# Substitutions in an antibody Fv directed at a Lachnospiraceae CRM domain-containing protein

Target, a CRM domain-containing protein from Lachnospiraceae: MKSYIADSKMRARIRSAAQSIDPVLSIGKNALTPEFTHSVEEYMEKHEIMKINVLKNCDEDLRELGNTIAERSNTELVQIIGRKIVLYKPAKEEKNRAF

Starting Fv, with VH and VL each numbered sequentially: VH: QVQLVQSGAEVKKPGSSVKVSCKASGYTDDILAANWVRQAPGQGLEYLGIIFLILDRLNYNEKFKGRVTITADKSTSTAYMELSSLRSEDTAVYYCARPPPNYDEDGAIFAVWGQGTMVTVSS VL: DVVMTQSPLSLPVTLGQPASISCRSSQSLSKEYVLNLLYWFQQRPGQSPRRLIYQVSERDSGVPDRFSGSGSGTDFTLKISRVEAEDVGVYYCMQARHSPPTFGQGTKLEIK

Here is the predicted structure of the unmutated complex.
């Protein structure tokens, strides 16, 4: 999949915007299911950025988990900070894109 | 270190407008988001709206949408809330609240609060 | 709008004793995988609100561990295990799951 993020300046702007939002989904041990992926896709239909909280009972490597979530949901992994995963997907119509 | 400094108290007549400012200091980034909340004397907290500067989005509580205008000046790290057609029931302390200045692992919403601005509407 | 109902509205407590504040939402804040966006704030006399708890149970940095939050769905609780003199003030819950964010009426905590 080609990157939605054109350059490091764009990635930095997305990271800055992520400071202003809270996580909306959480994922725990063994919870990477089609239903979870659908929840990500559904949210990203209306939003360009999202945070996911990774519960302490999830012992997966967070970068691997984040990459897998991004692949399955057709989003891009922007950042992992602490136990939060930040995803990006551009709005379908260019006029609605903040980035 | 991080402070949100609001403009001073105001006394207004019914029918006029008020514009409250909220300047961020100690932040290293541009203003990103600012929420506005008010508190009538002896009452609880009521949400007015938010500006998400980097997302180029505004959300207002529908109760106030026709009367409240929220703006920001990126160059001065200052957010503004203007309330028009003032009534006596608009007498309240008005607060701004923002995310923390640096990304941290936890909670962005209402993390940092201004000192409040008393707006008194009387005839 | 989602109505947040706190009880009690006035809470006199003896120093060193526990305190418990209930917050109930008119709509569920829970959904599978969706975080409960429920927050607690403290407003000391003459001061701005201060966030204590985010996401139901997570303490902000600098908040003493005698404060704890719990709950799910429509029922949430803030507990103070041993009330100190500096805990005097009004406590608010707030939900941010549904637009617009809405606050409870407040619970005034006083020392007997």
């Amino acid at each position: 999949m080609k990157s939605y993020i054109a350059d490091s300046k764009m990635r930095a702007r997305i990271r800055s915007a992520a400071q202003s939002i809270d996580p909306v989904l959480s994922i725990g041990k063994n919870a990477l299911t089609p239903e979870f992926t659908h929840s990500v896709e559904e949210y990203m239909e209306k939003h360009e950025i999202m945070k996911i909280n990774v519960l302490k009972n999830c012992d997966e490597d967070l970068r691997e988990l984040g990459n897998t979530i991004a692949e399955r949901s057709n989003t891009e992994l922007v950042q992992i900070i602490g136990r939060k995963i930040v995803l990006y997907k551009p709005a379908k119509e260019e006029k609605n894109r903040a980035f | 270190q991080v402070q949100l400094v609001q403009s001073g108290a105001e006394v207004k007549k019914p029918g006029s407008s008020v514009k409250v400012s909220c300047k961020a200091s100690g932040y290293t980034d541009d203003i990103l988001a600012a929420n506005w909340v008010r508190q009538a004397p002896g009452q609880g907290l009521e949400y007015l709206g938010i500006i998400f500067l980097i997302l180029d989005r505004l959300n207002y509580n529908e109760k106030f949408k026709g009367r409240v205008t929220i703006t920001a000046d990126k160059s001065t790290s200052t957010a503004y809330m203007e309330l028009s057609s003032l009534r006596s029931e608009d007498t309240a302390v008005y607060y701004c609240a923002r995310p923390p200045p640096n990304y941290d692992e936890d909670g962005a919403i209402f993390a940092v609060w201004g000192q409040g601005t008393m707006v008194t509407v009387s005839s | 709008d989602v109505v947040m109902t706190q009880s009690p509205l006035s809470l006199p407590v003896t120093l060193g004793q526990p305190a418990s504040i209930s917050c109930r939402s008119s709509q569920s804040l829970s959904k599978e995988y969706v975080l409960n966006l429920l927050y607690w704030f403290q407003q000391r006399p003459g001061q701005s609100p201060r966030r204590l708890i985010y996401q139901v149970s997570e303490r902000d940095s600098g908040v003493p561990d005698r404060f704890s939050g719990s709950g799910s769905g429509t029922d949430f609780t803030l507990k103070i295990s041993r009330v100190e003199a500096e805990d005097v003030g009004v406590y608010y819950c707030m939900q941010a799951r549904h637009s617009p964010p809405t606050f409870g009426q407040g619970t005034k905590l006083e020392i007997k």

All structures and effects reported here are computed predictions rather than measurements.

## VH Leu32Tyr

The VH Leu32Tyr mutant is predicted to bind more loosely than the starting design. Leu32, in CDR-H1, rests against target Ser16. The larger aromatic ring may fit poorly against this helix, but the mutant has no reliable structure to confirm that.

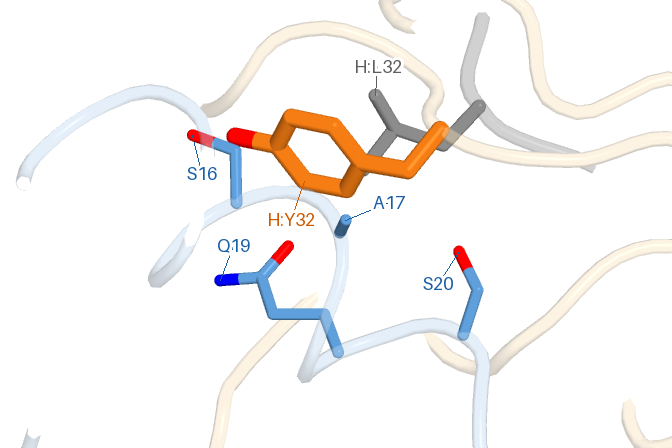
VH Leu32Tyr near target Ser16, Ala17, Gln19 and Ser20, with the old side chain gray, the new one orange and target residues blue. Here and below, any dashes link polar atoms that lie close in one sampled model; the text counts only contacts that most of the models share.

## VH Ile109His

With VH Ile109His, binding is expected to decrease relative to the starting design. Ile109, in CDR-H3, lies against target Asp22 and hydrogen-bonds to it through the backbone. The mutant cannot be placed with confidence. Histidine offers the same backbone groups, so the loss suggests that the side chain also matters.

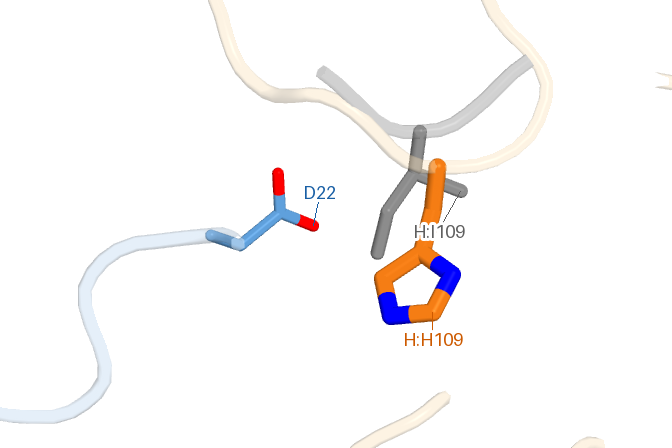
VH Ile109His beside target Asp22.

## VH Ile31Asn

As modelled, the VH Ile31Asn mutant binds more tightly than the starting design. Ile31, in CDR-H1, makes no consistent target contact, whereas asparagine grazes target Ser16 and Ser20. A polar amide plausibly suits these hydroxyl groups better than a hydrocarbon does. The substitution is carried forward.

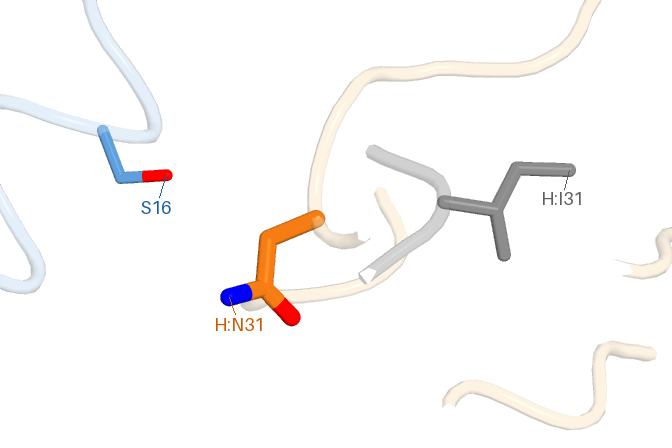
VH Ile31Asn beside target Ser16.

## VH Ile109Arg

Versus the best design so far, VH Ile109Arg is predicted to be a much weaker binder. Arginine might seem a natural partner for target Asp22, which isoleucine contacts, yet no dependable binding geometry emerges. Its length may cost more than its charge returns.

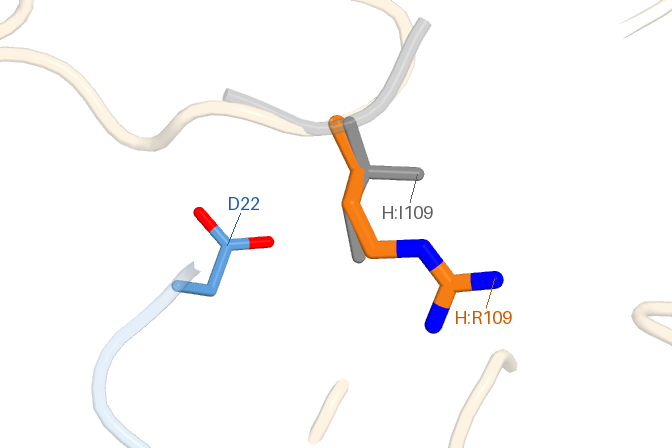
VH Ile109Arg beside target Asp22.

## VH Ile54Pro

For VH Ile54Pro, computed binding is worse than in the best design so far. Ile54, in CDR-H2, meets target Arg13 and Ala17, and proline keeps only Ala17. VH Asn31 gains a hydrogen bond to target Ser16, but VH Leu55 and Ala108 lose contact with target Ala17 and Ser20, respectively. Proline's short reach and constrained backbone may loosen the fit along the helix.

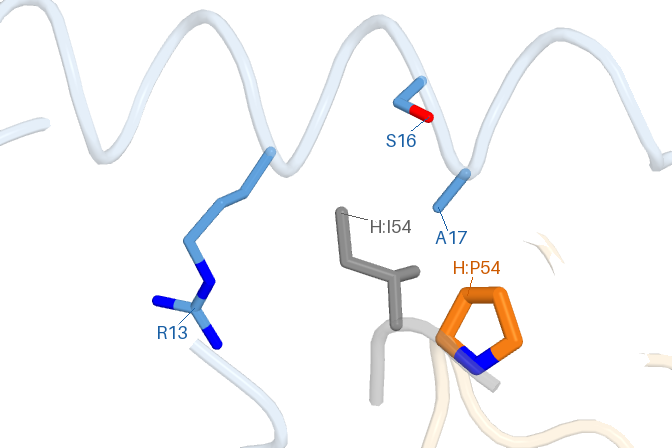
VH Ile54Pro with target Arg13, Ser16 and Ala17.

## VH Ile54His and VL Leu35Trp

Next to the best design so far, the mutant combining VH Ile54His and VL Leu35Trp is predicted to bind far worse. VH Ile54 contacts target Arg13 and Ala17. VL Leu35, in CDR-L1, lies along target Pro23 to Ser26 and forms a backbone-to-backbone hydrogen bond with Val24. Neither replacement is reliably positioned. Either ring could crowd its site, and their effects cannot be separated.

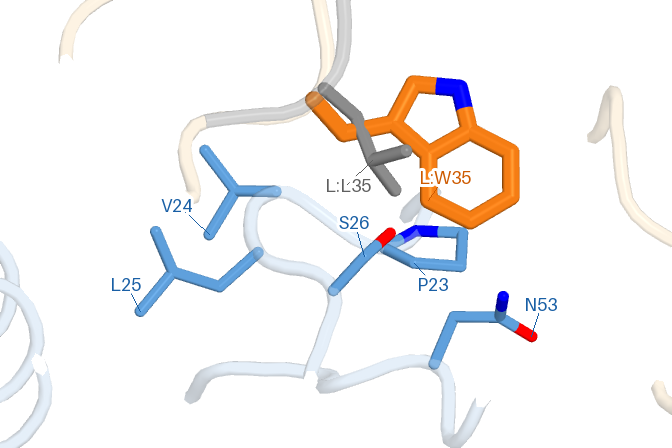
VL Leu35Trp with target Pro23 to Ser26 and Asn53.

## VH Phe52Asp and VL Leu35Lys

Pairing VH Phe52Asp with VL Leu35Lys gives a predicted complex much looser than that of the best design so far. Phe52, in CDR-H2, covers target Ser20 and Ile21, while VL Leu35 follows target Pro23 to Ser26. The mutant's arrangement is uncertain. Both substitutions put charge where nonpolar side chains sat, so the cost of shedding water at either site is a possible cause.

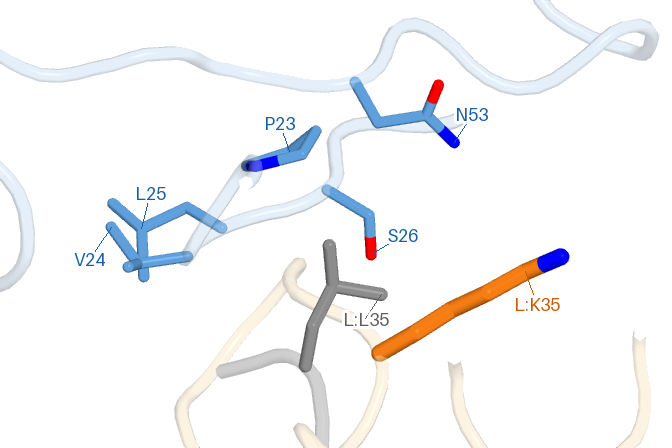
VL Leu35Lys, overlaid on the earlier design's pose, with target Pro23 to Ser26 and Asn53.

## VH Asp56Asn and VL Leu35Thr

With VH Asp56Asn and VL Leu35Thr together, binding is expected to increase over the best design so far. VL Thr35 retains contact with target Pro23 and Val24, including the backbone pairing, and adds hydrogen bonds to target Ser26 and the Leu25 backbone. In CDR-H2, Asp56 has no persistent contact, whereas Asn56 lightly brushes target Arg97 and Ala98.

Elsewhere, VH Ile54 gains contact with target Phe99. VH Leu55 loses target Ala17, VL Val34 loses target Leu25, and VL Lys31 loses its salt bridge to target Glu42. Threonine's small size and hydroxyl appear suited to this stretch of target backbone, although neither substitution can be credited alone. Both are carried forward.

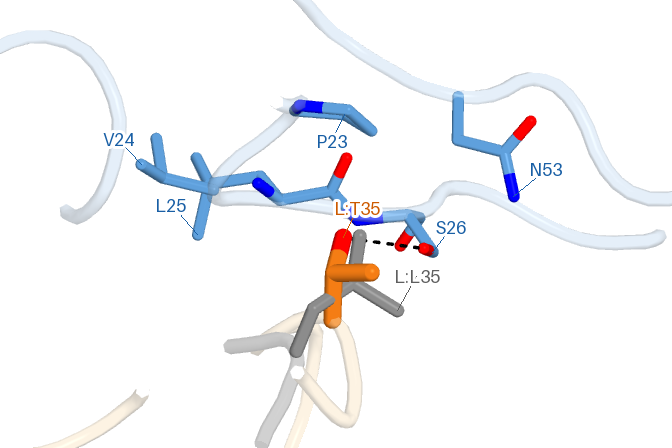
VL Leu35Thr with target Pro23 to Ser26 and Asn53.

## VL Tyr39His

The VL Tyr39His mutant is modelled as binding less tightly than the best design so far. Tyr39, in CDR-L1, hydrogen-bonds to target Asp22, while histidine holds no stable contact. Histidine can also donate a hydrogen bond, but it is probably too short to reach the carboxylate.

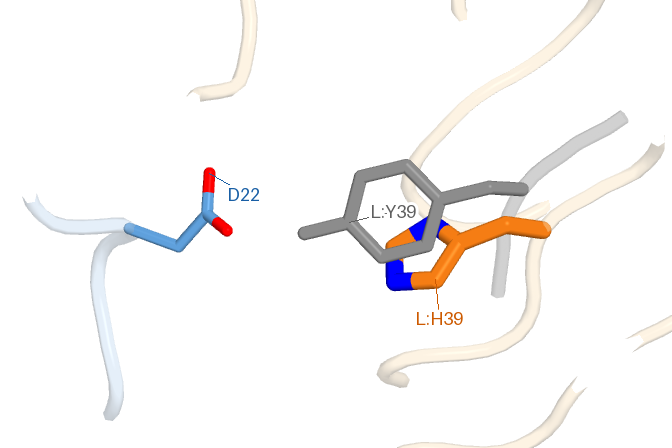
VL Tyr39His beside target Asp22.

## VH Ala108Leu

Against the best design so far, VH Ala108Leu is predicted to be by far the weaker binder. Ala108, in CDR-H3, nestles against target Ser20 and Ile21, and its backbone hydrogen-bonds to target Asp22. The mutant yields no trustworthy structure, but a space that fits a methyl group may well be too small for leucine.

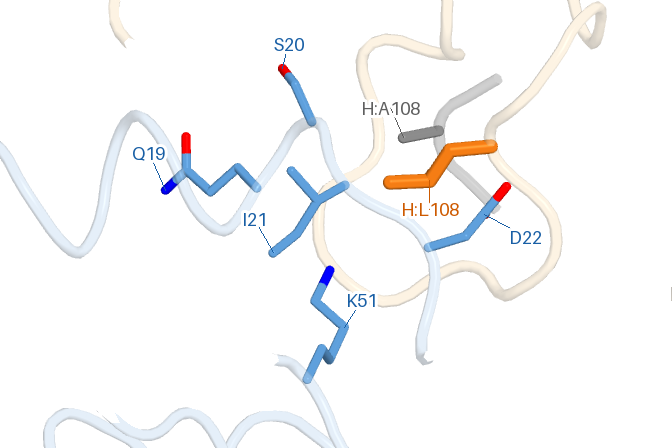
VH Ala108Leu with target Gln19 to Asp22 and Lys51.

## VL Gln55Met

For VL Gln55Met, computed binding is better than in the best design so far. This CDR-L2 position touches target Pro23 both before and after, so the contacts alone do not explain the gain. Methionine's nonpolar thioether may match the proline ring better than an amide does. The substitution is carried forward.

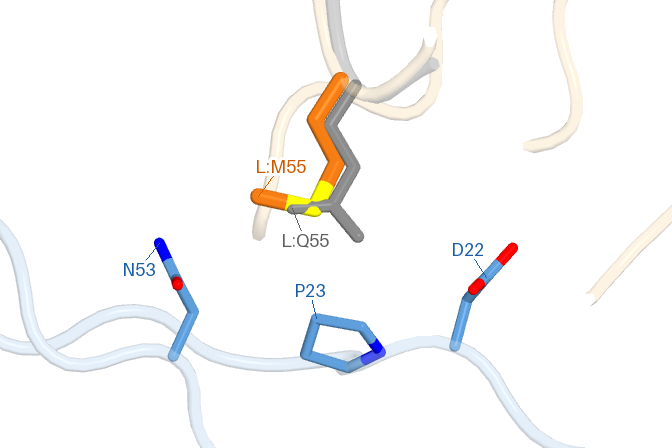
VL Gln55Met with target Asp22, Pro23 and Asn53.

## VH Phe52Asn and VL Met55Gln

Compared with the best design so far, the mutant carrying VH Phe52Asn and VL Met55Gln is predicted to bind worse. VH position 52 exchanges aromatic packing against target Ala17, Ser20 and Ile21 for a hydrogen bond to Ser20. VL Gln55 still touches target Pro23, but it reverses the preceding favorable substitution. That reversal could account for the loss, leaving the effect of VH Asn52 unresolved.

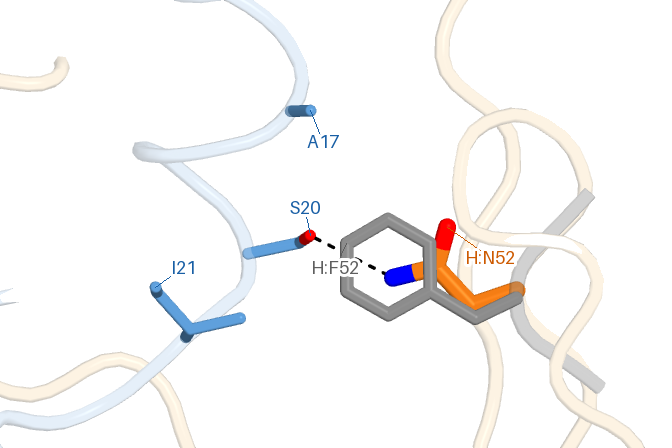
VH Phe52Asn with target Ala17, Ser20 and Ile21.

## VH Pro99Asn

The VH Pro99Asn mutant is about on par with the best design so far in predicted affinity. Pro99, in CDR-H3, sits against target Ser20. Asparagine keeps that contact, hydrogen-bonds to the serine and reaches target Gln19. These additions may only offset the loss of proline's rigidity or the cost of burying an amide. Proline is retained.

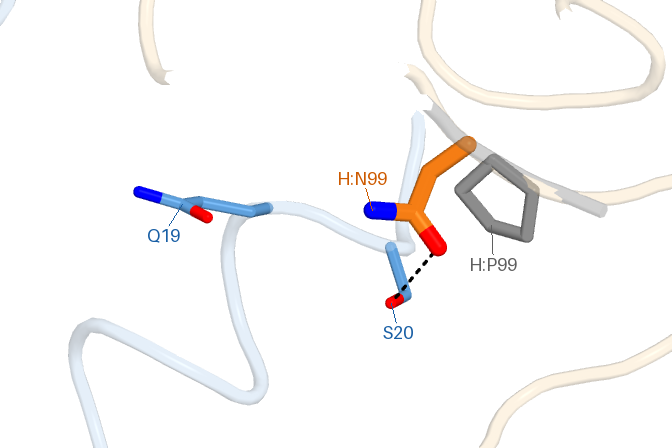
VH Pro99Asn with target Gln19 and Ser20.

## VL Tyr33Gln and VL Met55Leu

With VL Tyr33Gln and VL Met55Leu, binding is expected to fall below that of the best design so far. Tyr33, in CDR-L1, pairs its backbone with that of target Ser26, hydrogen-bonds to target Thr33 and leans on target Glu35 and Phe36. Glutamine preserves the Ser26 and Phe36 interactions and bonds to the backbone of target Ala31, but loses Thr33 and Glu35. VL Leu55, like methionine, contacts target Pro23. The missing ring may matter, though a contribution from leucine cannot be excluded.

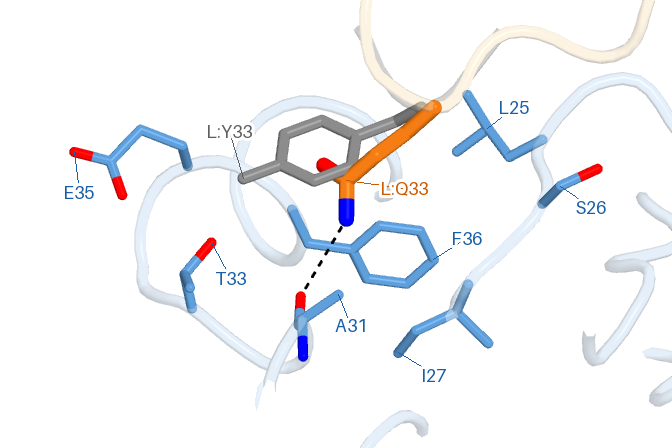
VL Tyr33Gln with target residues including Ser26, Ala31, Thr33, Glu35 and Phe36.

## VH Ile109Arg and VL Tyr33Glu

As modelled, the mutant with VH Ile109Arg and VL Tyr33Glu binds far less tightly than the best design so far. Arginine forms a salt bridge with target Asp22, but the backbone hydrogen bonds to Asp22 from VH positions 108 and 109 disappear. VL Glu33 keeps target Ser26 and Phe36 but loses target Thr33 and Glu35, whose like charge may repel it.

New contacts, from VH Asn102 to target Gln19, VH Asp106 to target Lys84 and VL Leu37 to target Asp22, evidently do not compensate. VH Ile109Arg alone gives a large predicted loss in an earlier background, so the share due to VL Tyr33Glu is unknown.

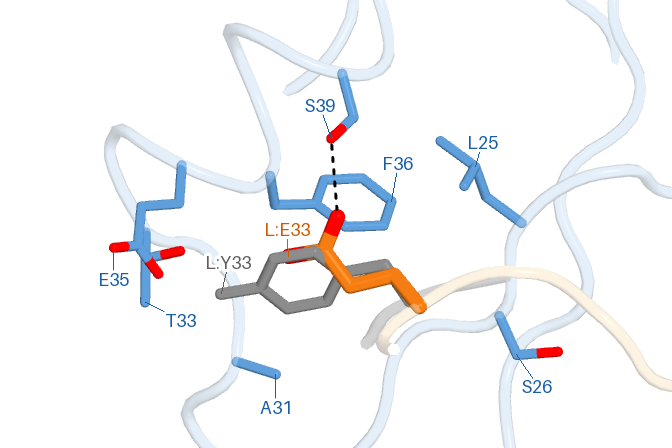
VL Tyr33Glu with target residues including Ser26, Thr33, Glu35 and Phe36.

## VH Asn31Ser

Versus the best design so far, VH Asn31Ser is predicted to be about as good a binder. In this background, Asn31 rests on target Ser16 and hydrogen-bonds to its backbone and to target Ser20. Serine keeps only the Ser20 bond, while VH Asp104 gains contact with target Gln19 and a salt bridge to target Lys51. A small polar residue may suffice here, or the gains elsewhere may compensate. Asparagine is retained.

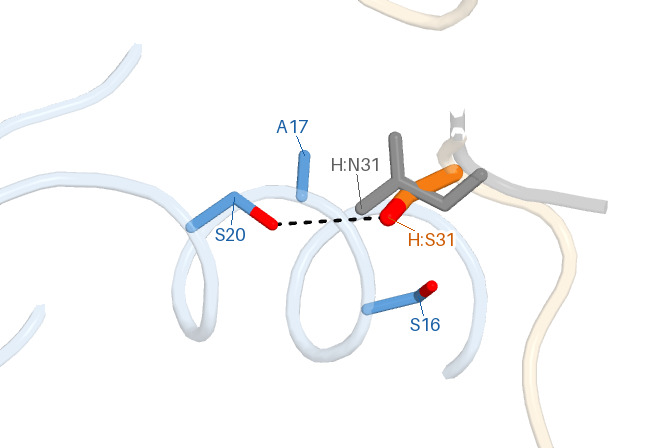
VH Asn31Ser with target Ser16, Ala17 and Ser20.

## The design with VH Ile31Asn, VH Asp56Asn, VL Leu35Thr and VL Gln55Met

The best design overall carries these four substitutions. It is predicted to bind far better than the starting Fv, and its interface is modelled with moderate confidence.

Final Fv: VH: QVQLVQSGAEVKKPGSSVKVSCKASGYTDDNLAANWVRQAPGQGLEYLGIIFLILNRLNYNEKFKGRVTITADKSTSTAYMELSSLRSEDTAVYYCARPPPNYDEDGAIFAVWGQGTMVTVSS VL: DVVMTQSPLSLPVTLGQPASISCRSSQSLSKEYVTNLLYWFQQRPGQSPRRLIYMVSERDSGVPDRFSGSGSGTDFTLKISRVEAEDVGVYYCMQARHSPPTFGQGTKLEIK

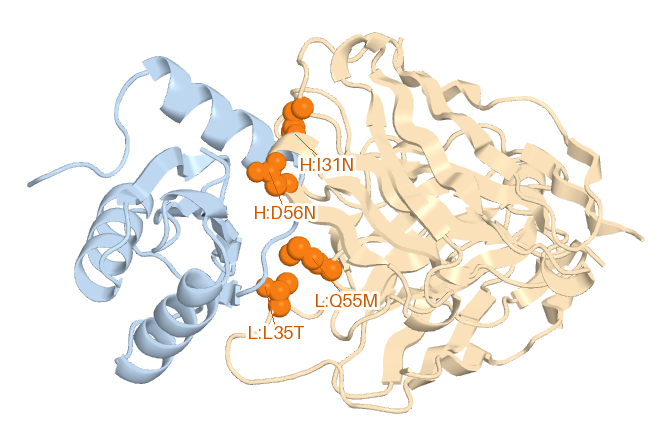
The whole final complex, with the target pale blue, the Fv pale orange and side chains that differ from the start as orange spheres.

Along the target helix from Arg13 to Ser20, the predictions favor a small polar residue, asparagine or serine, at VH 31. Beside it they retain nonpolar packing from VH Phe52 and Ile54, with VH Ile54 and Leu55 also reaching target Phe99. VH 99 accepts proline or asparagine.

At target Asp22, they favor neutral hydrogen-bond donors: the backbones of VH Ala108 and Ile109 and the hydroxyl of VL Tyr39. At target Pro23, methionine is preferred to glutamine at VL 55. Target Val24 and Ser26 pair with the CDR-L1 backbone, where the favored design has a small hydroxyl-bearing threonine at VL 35, assessed only alongside VH Asn56, and an aromatic VL Tyr33 extending to target Thr33, Glu35 and Phe36.

The predictions disfavor tyrosine at VH 32, proline at VH 54, leucine at VH 108, histidine or arginine at VH 109, and histidine at VL 39. Evidence from paired substitutions also argues, less directly, against histidine at VH 54, charge at VH 52, bulk or charge at VL 35, and removal of the VL Tyr33 ring. An added hydrogen bond or salt bridge does not by itself ensure better predicted binding.